# Side-chain replacements in a minibinder for 5-carboxymethyl-2-hydroxymuconate isomerase

The target was 5-carboxymethyl-2-hydroxymuconate isomerase from Endozoicomonas.

Target sequence: MPHCIIEYSADIEQKYSIKELVSGIHQGALESGLFRAEDIKSRAFPCEYFQTAAPDQSFVHVTVRIMKGRTPAQKKGLSQKVLSAAEQIIPDVNILTVEILDIDTDSYSKRVVRKQCE

Starting binder: GRPLTPREEEAAFLEFSLIREDEFEEFYAAFTLRNAGDGGLSPAQQRAAEAAFRRERRPEFEAYKEEYRRRLNQ

Here is the predicted structure of the unmutated complex.
């Protein structure tokens, strides 16, 4: 953990690099100081079909799923850092939102493949 | 076998702590609360947290290094 999940109105691909958006949001989560770099995983999904309050109103929504143990203030700081990082990359996207969600730690499972060194 | 190089030892620690994510995350969150309160750790504090985890889990990490060393010989 954490997992940064980016959902975006597909129209923004015409103006912005999604690769840069993923990288910027990933860096924002890292710069929060709440996580080790090796634990952060980030991805983006286009919304090909979407509806907003106005024609041509674009959006990006970021969900950051984390393990328990952070305070409400730490989570607010995290959401603000991720928001700020995204704003620098997509300044003209109409609506940008970030949501922090604690996972159920007791049901979480992980497997790591051990790397052979050469 | 031979001792691990410093680079190999760091790789072993990364693998060890990734496998023990629940323990590491719990330790890291507690360390962050003690040292940065409601904020986040500086880069220096992040290094200190990892060093402290390695130290607190030293017997387990020494045993893990033996397993890691054996895999290098395969």
């Amino acid at each position: 953990m954490p997992h940064c999940i980016i959902e975006y109105s597909a129209d923004i691909e015409q103006k912005y690099s999604i690769k840069e958006l993923v990288s910027g949001i990933h860096q924002g989560a890292l710069e929060s100081g709440l996580f080790r770099a090796e634990d952060i995983k980030s991805r983006a999904f286009p919304c090909e079909y979407f509806q907003t309050a106005a024609p041509d109103q674009s959006f990006v929504h970021v969900t950051v799923r984390i393990m328990k143990g952070r305070t409400p203030a730490q989570k607010k700081g995290l959401s603000q850092k991720v928001l700020s990082a995204a704003e620098q990359i997509i300044p003209d996207v109409n609506i940008l939102t970030v949501e922090i969600l604690d996972i159920d730690t007791d049901s979480y499972s992980k497997r790591v493949v051990r790397k052979q060194c050469e | 076998g031979r001792p691990l190089t410093p680079r190999e030892e760091e790789a072993a620690f990364l693998e060890f702590s990734l496998i023990r994510e629940d323990e590491f995350e719990e330790f890291y969150a507690a360390f962050t609360l003690r040292n940065a309160g409601d904020g986040g750790l500086s880069p220096a504090q992040q290094r200190a947290a990892e060093a402290a985890f390695r130290r607190e889990r030293r017997p387990e990490f020494e045993a893990y290094k033996e397993e890691y060393r054996r895999r290098l010989n395969q």

Every structure and binding outcome here came from computer prediction, not from measurement.

## Trial 1: Glutamate in place of Asp22, aspartate in place of Arg71

In the starting binder, Asp22 grazed the target's Met67 and Tyr108. Arg71, in helix 3, hydrogen-bonded to the backbone of target Lys115 and lay against target Arg114, another positive charge. Once both replacements were introduced, the design became a tighter binder in the prediction.

Glu22 remained peripheral, but Asp71 formed a salt bridge with target Arg114, as did the binder's Glu15. Turning repulsion into attraction was the likely benefit, though neither replacement was tested alone. This design became the template for further changes.

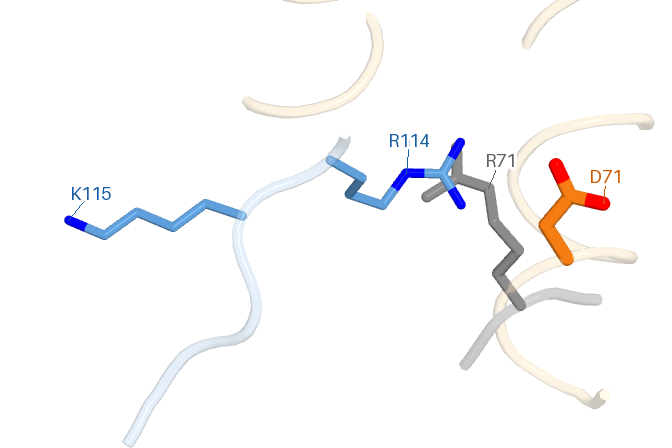
Aspartate (orange) in place of Arg71 (gray), with the target's Arg114 and Lys115 in blue. Dashes in these pictures mark polar contacts in a single prediction; the text counts only contacts that most of the models share.

## Trial 2: Aspartate in place of Phe13, tyrosine in place of Asp71

The template's Phe13, in helix 1, only brushed target Arg36, while Asp71 paired with target Arg114. Predicted binding, given these replacements, dropped sharply.

The variant could not be placed reliably on the target. Tyrosine cannot make Asp71's salt bridge, and aspartate tends to weaken helices, so either might have contributed. The template was kept.

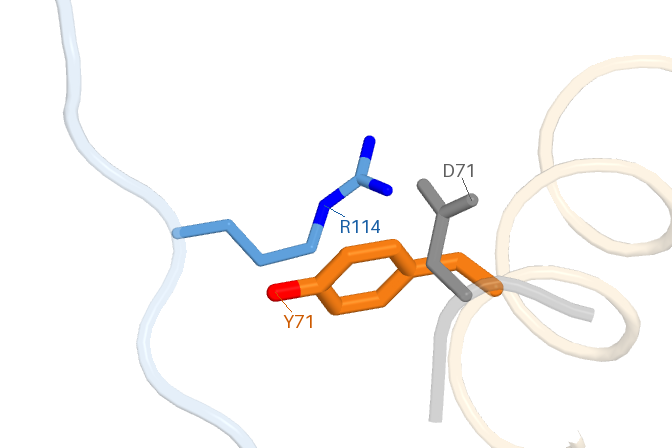
Tyrosine in place of Asp71, with target Arg114.

## Trial 3: Serine in place of Phe24, valine in place of Leu41

The binder's Phe24, in helix 2, rested against target Arg36, and Leu41, in a loop, shared a backbone hydrogen bond with target Gly33. Relative to the template, the pair made the modelled interaction much weaker.

No dependable binding arrangement emerged. Serine may have left a gap where the ring had been, or branched valine may have strained the loop. Both were discarded.

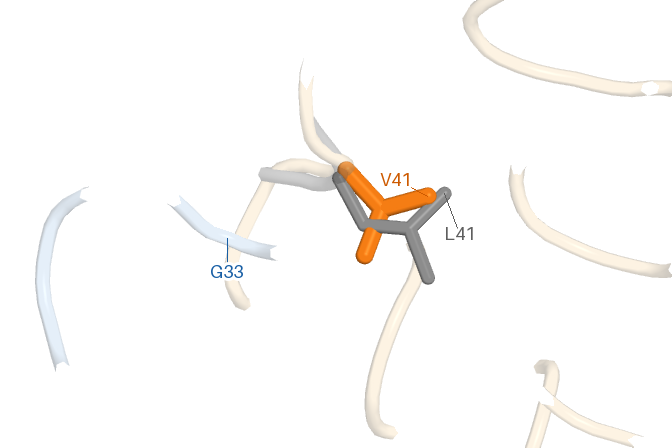
Valine in place of Leu41, with target Gly33.

## Trial 4: Aspartate in place of Tyr68

Tyr68, in the binder's helix 3, leaned on target Arg114. With aspartate there, the design became a weaker binder by prediction.

Asp68 formed a salt bridge with Arg114, but the binder's Asp71 lost its own, and binder Glu50 lost one with target Arg36. The new acid seemingly competed for a partner already taken, while giving up an aromatic surface. Tyr68 stayed.

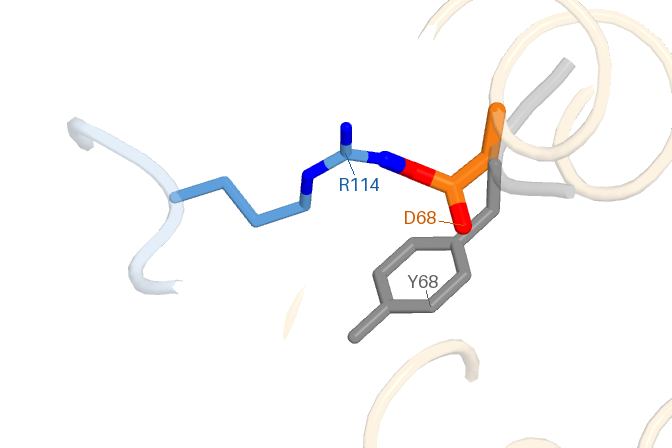
Aspartate in place of Tyr68, with target Arg114.

## Trial 5: Isoleucine in place of Leu33

The binder's Leu33, in helix 2, made glancing contact with target Thr71. Computed binding, given isoleucine, stayed about level.

Ile33 sat more snugly against the threonine, but exchanging similar hydrophobic side chains at the interface's edge apparently mattered little. The template retained leucine.

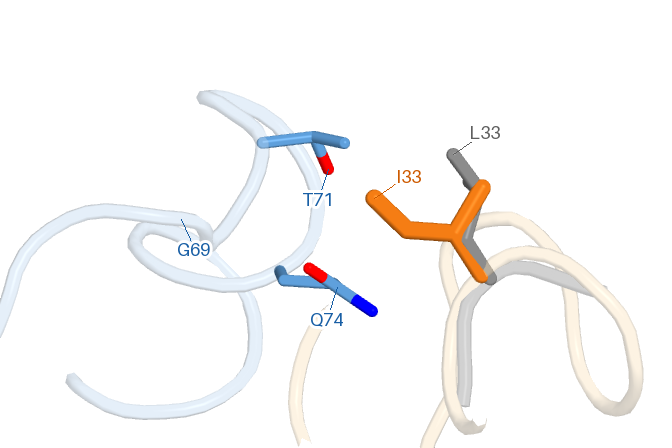
Isoleucine in place of Leu33, with target Gly69, Thr71 and Gln74.

## Trial 6: Asparagine in place of Gly40, tyrosine in place of Gln46

Gly40, in the binder's loop, skimmed target Ser32, Gly33 and Leu34, while Gln46, in helix 3, lightly met target Gly33 and Phe35. Compared with the template, these replacements made the predicted interaction far weaker.

The variant's position on the target was uncertain. Both side chains were larger and might have crowded this stretch of the target, but their effects could not be separated. Neither was kept.

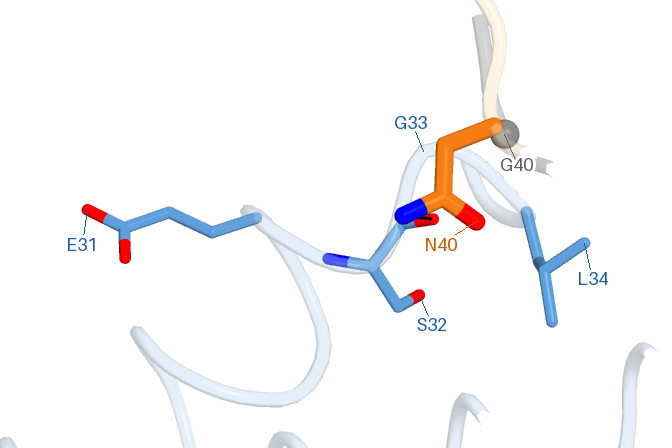
Asparagine in place of Gly40, with target Glu31, Ser32, Gly33 and Leu34.

## Trial 7: Aspartate in place of Glu21

Glu21, in the binder's helix 2, formed a salt bridge with target Lys110, hydrogen-bonded to Tyr108 and the Met1 backbone, and nestled against Met67, Tyr108 and Lys110. Once aspartate was introduced, the design was expected to be a weaker binder.

Asp21 kept the salt bridge and the bond to Tyr108, but lost Met1 and Met67. The charge was unchanged, so being one carbon shorter probably caused the loss. Glu21 remained.

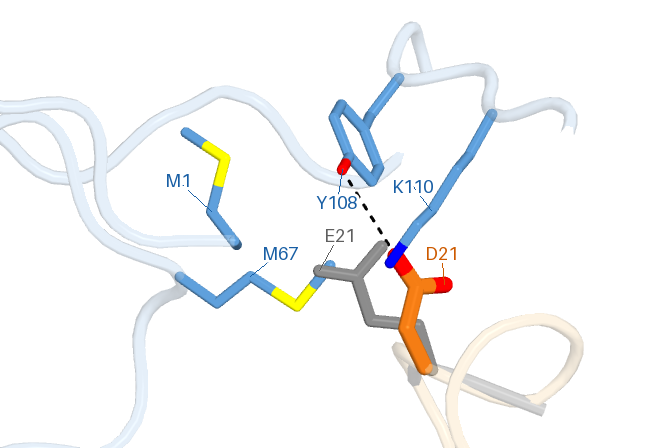
Aspartate in place of Glu21, with target Met1, Met67, Tyr108 and Lys110.

## Trial 8: Arginine in place of Leu18

Leu18, in the binder's helix 1, hydrogen-bonded through its backbone to target Lys110. With arginine there, predicted binding fell steeply.

The prediction gave no trustworthy placement. Arginine has the same backbone groups, so the likelier trouble was a positive side chain near the target's Arg36 and Lys110. The template was unchanged.

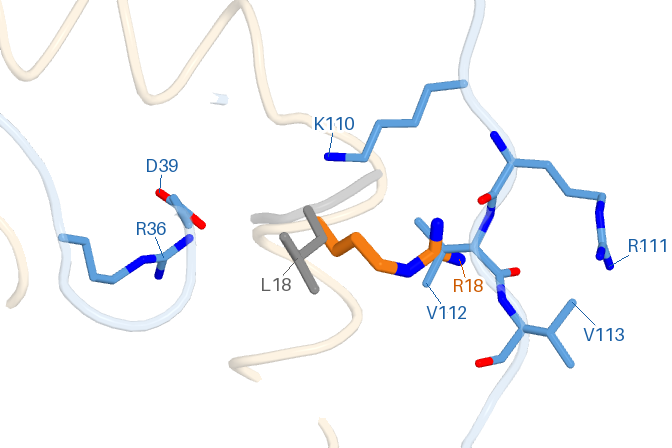
Arginine in place of Leu18, laid onto the earlier design's pose, with target Arg36, Asp39, Lys110 and Val112.

## Trial 9: Lysine in place of Glu15

The template's Glu15, in helix 1, held a salt bridge with target Arg114. Lysine made the modelled interaction weaker than the template's.

Lys15 hydrogen-bonded to the backbone of target Val113 and lay alongside Arg114, which lost contact with binder Tyr68. The new bond probably could not repay the reversed charge. Glu15 was retained.

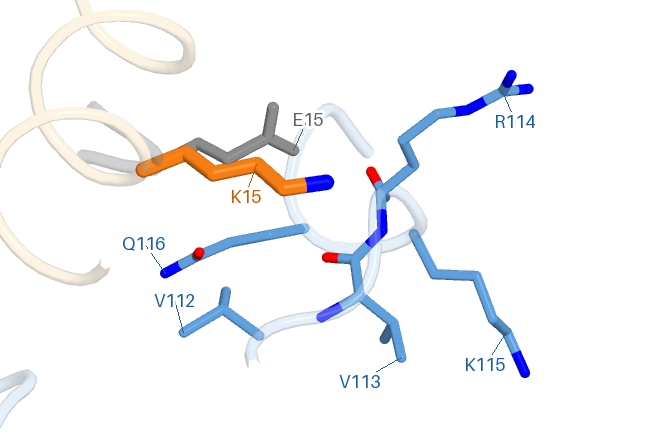
Lysine in place of Glu15, with target Val113, Arg114 and Lys115.

## Trial 10: Tryptophan in place of Phe13

The binder's Phe13 had only a faint contact with target Arg36. Once tryptophan was introduced, the design became a weaker binder in the model.

Trp13 found no consistent partner on the target, and binder Glu50 no longer rested against Arg36. The larger ring may have disturbed its neighbours, though the contacts explained little. Phe13 stayed.

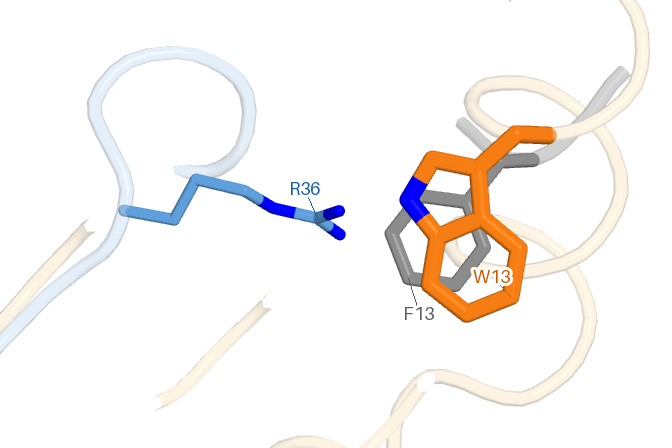
Tryptophan in place of Phe13, with target Arg36.

## Trial 11: Threonine in place of Ser17, phenylalanine in place of Leu18

In the binder's helix 1, Ser17 hydrogen-bonded to target Arg36, and Leu18's backbone bonded to target Lys110. Predicted binding, given both replacements, rose.

Both hydrogen bonds survived, and Phe18 added contacts with target Glu38 and Val112, although binder Tyr28 slipped off target Leu34. A broad, uncharged ring plausibly filled space that leucine could not, but threonine may also have helped. The pair entered the template.

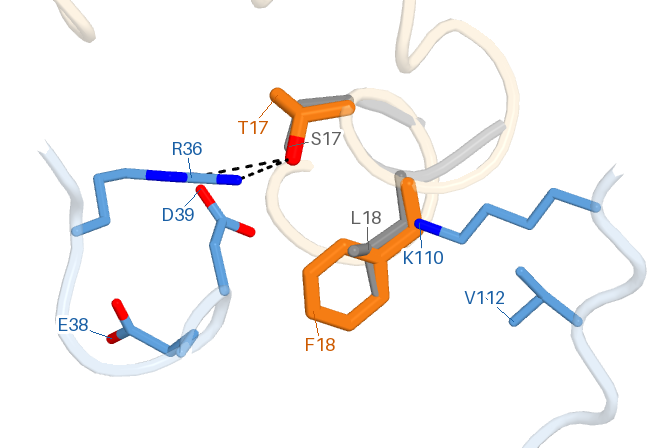
Threonine in place of Ser17 and phenylalanine in place of Leu18, with target Arg36, Glu38, Lys110 and Val112.

## Trial 12: Aspartate in place of Glu22, tyrosine in place of Leu41

The template's Glu22 grazed target Met67 and Thr105, and Leu41 made its backbone bond to target Gly33. Together, the replacements left the computed interaction much weaker than the template's.

Asp22 kept the same light contacts. Tyr41 lost the Gly33 bond and settled against target Leu30 and Glu31, while binder Gly37 lost its bond to target Gln74 and Phe18 left target Glu38. The bulky ring may have displaced the loop, though it was not tested alone. Neither replacement was carried forward.

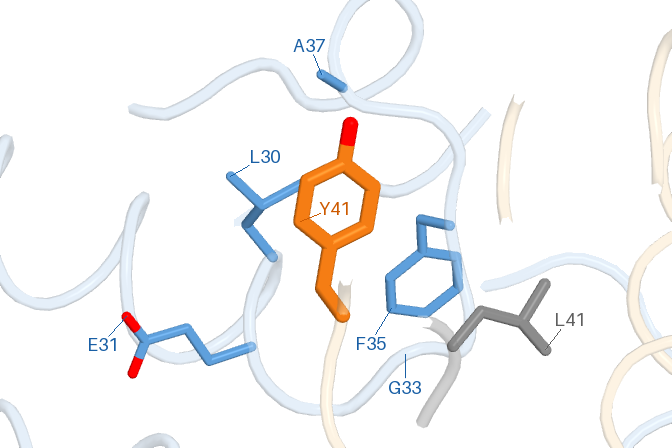
Tyrosine in place of Leu41, with the old binder laid onto the new pose, beside target Leu30, Glu31 and Gly33.

## Trial 13: Methionine in place of Phe24, lysine in place of Ala29

In the binder's helix 2, Phe24 lay against target Arg36 and Ala29 against target Gly69. With both replaced, the design was predicted to be a far weaker binder.

Met24 still touched Arg36. Lys29 contacted target Gly69 and Arg70 and hydrogen-bonded to the backbone of target Lys68. Added positive charge in this basic patch, or the missing ring, might have outweighed the new contacts. The template stood.

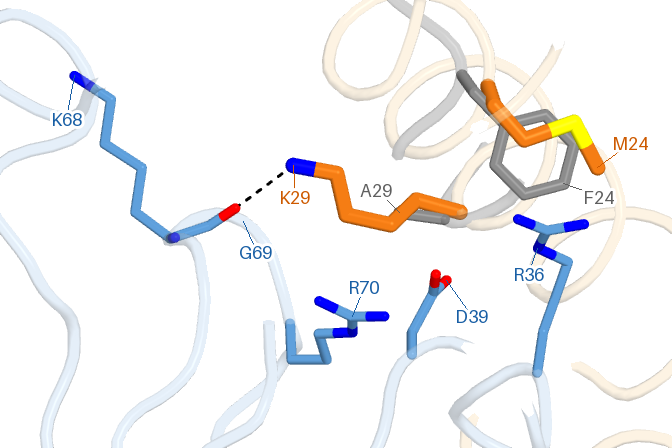
Methionine in place of Phe24 and lysine in place of Ala29, with target Arg36, Lys68, Gly69 and Arg70.

## Trial 14: Arginine in place of both Glu15 and Tyr28

The template's Glu15 paired with target Arg114, and Tyr28, in helix 2, now rested on target Arg36. Modelled binding, given the two arginines, dropped greatly.

Arg15 spread along target residues Val112 to Arg114, without the salt bridge. Arg28 reached the target's Leu34 backbone and Phe35 but came close to target Arg70. Both put positive charge beside a target arginine, a likely reason for the loss, and both were dropped.

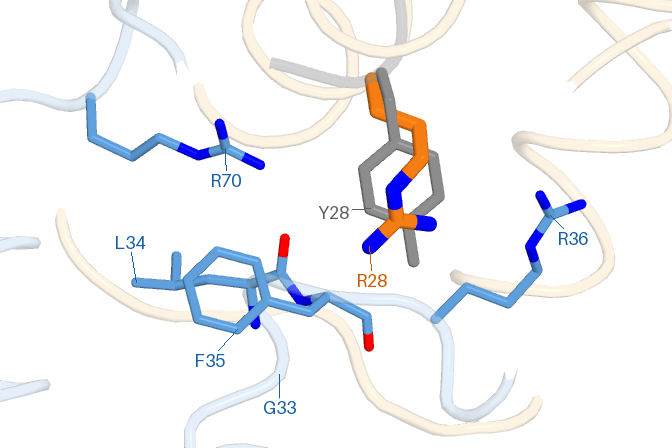
Arginine in place of Tyr28, with target Leu34, Phe35, Arg36 and Arg70.

## Trial 15: Phenylalanine in place of Tyr28

The binder's Tyr28 lay against target Arg36. Relative to the template, phenylalanine made the predicted interaction stronger.

Phe28 kept that contact, and binder Gln46 gained a hydrogen bond to the backbone of target Phe35. Removing the hydroxyl may have let this region settle closer, or avoided burying an unpaired polar group. Phe28 joined the template.

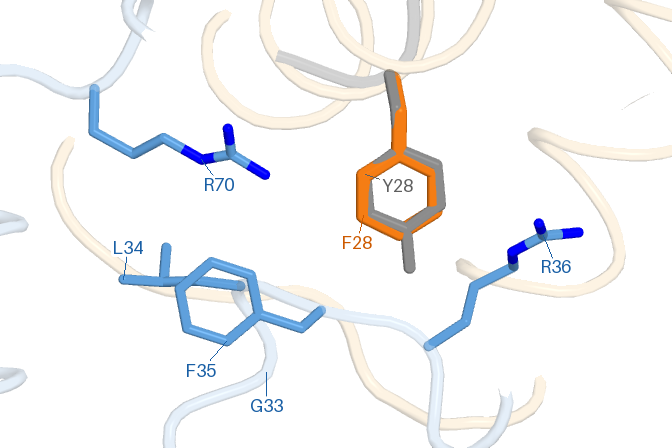
Phenylalanine in place of Tyr28, with target Leu34, Phe35 and Arg36.

## Trial 16: Serine in place of Thr17, arginine in place of Asp71

The template's Thr17 hydrogen-bonded to target Arg36, and Asp71 formed a salt bridge with target Arg114. Once both starting residues were restored, the design became a much weaker binder by prediction.

Ser17 kept the hydrogen bond, but Arg71 again set like charges together. Binder Glu15 lost its bridge to Arg114, although binder Glu67 gained one, and Gln46 lost its bond to target Phe35. Repulsion seemed the likelier cause, with serine's share unresolved. The template was kept.

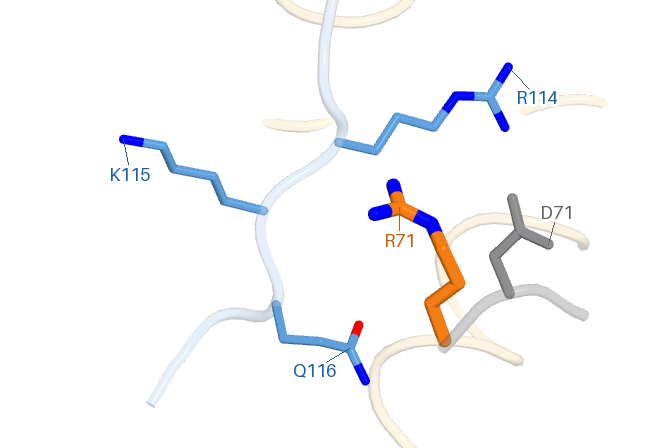
Arginine in place of Asp71, with target Arg114, Lys115 and Gln116.

## The resulting design

The best design came from trial 15 and carried Thr17, Phe18, Glu22, Phe28 and Asp71. It was predicted to bind far better than the starting binder, with a confidently modelled interface.

Final binder: GRPLTPREEEAAFLEFTFIREEEFEEFFAAFTLRNAGDGGLSPAQQRAAEAAFRRERRPEFEAYKEEYRRDLNQ

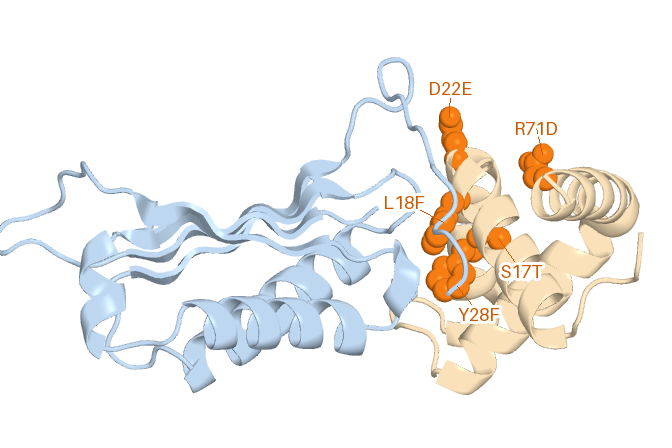
The whole final complex, with the target pale blue, the binder pale orange and side chains that differ from the start as orange spheres.

## What this target wants from a binder

The predictions favored acids facing the target's positive charges: Glu15 and Asp71 at target Arg114, Glu25 at target Arg70, and Glu50 at target Arg36. Position 21 favored glutamate, long enough to reach target Met1 and Met67 as well as Tyr108 and Lys110.

They also favored aromatic rings on the binder, with Phe24 and Phe28 against target Arg36, Phe18 against target Glu38 and Val112, and Tyr68 against target Arg114. A small hydroxyl side chain at 17 supplied a hydrogen bond to Arg36. The loop from Gly37 to Leu41, whose backbone bonded to target Gln74 and Gly33, looked best left alone.

The models argued against an extra acid at 68, tryptophan at 13 and, above all, added positive charge. Every variant that put lysine or arginine at binder position 15, 18, 28, 29 or 71 was predicted to bind more weakly, although the last three were tried only alongside other replacements.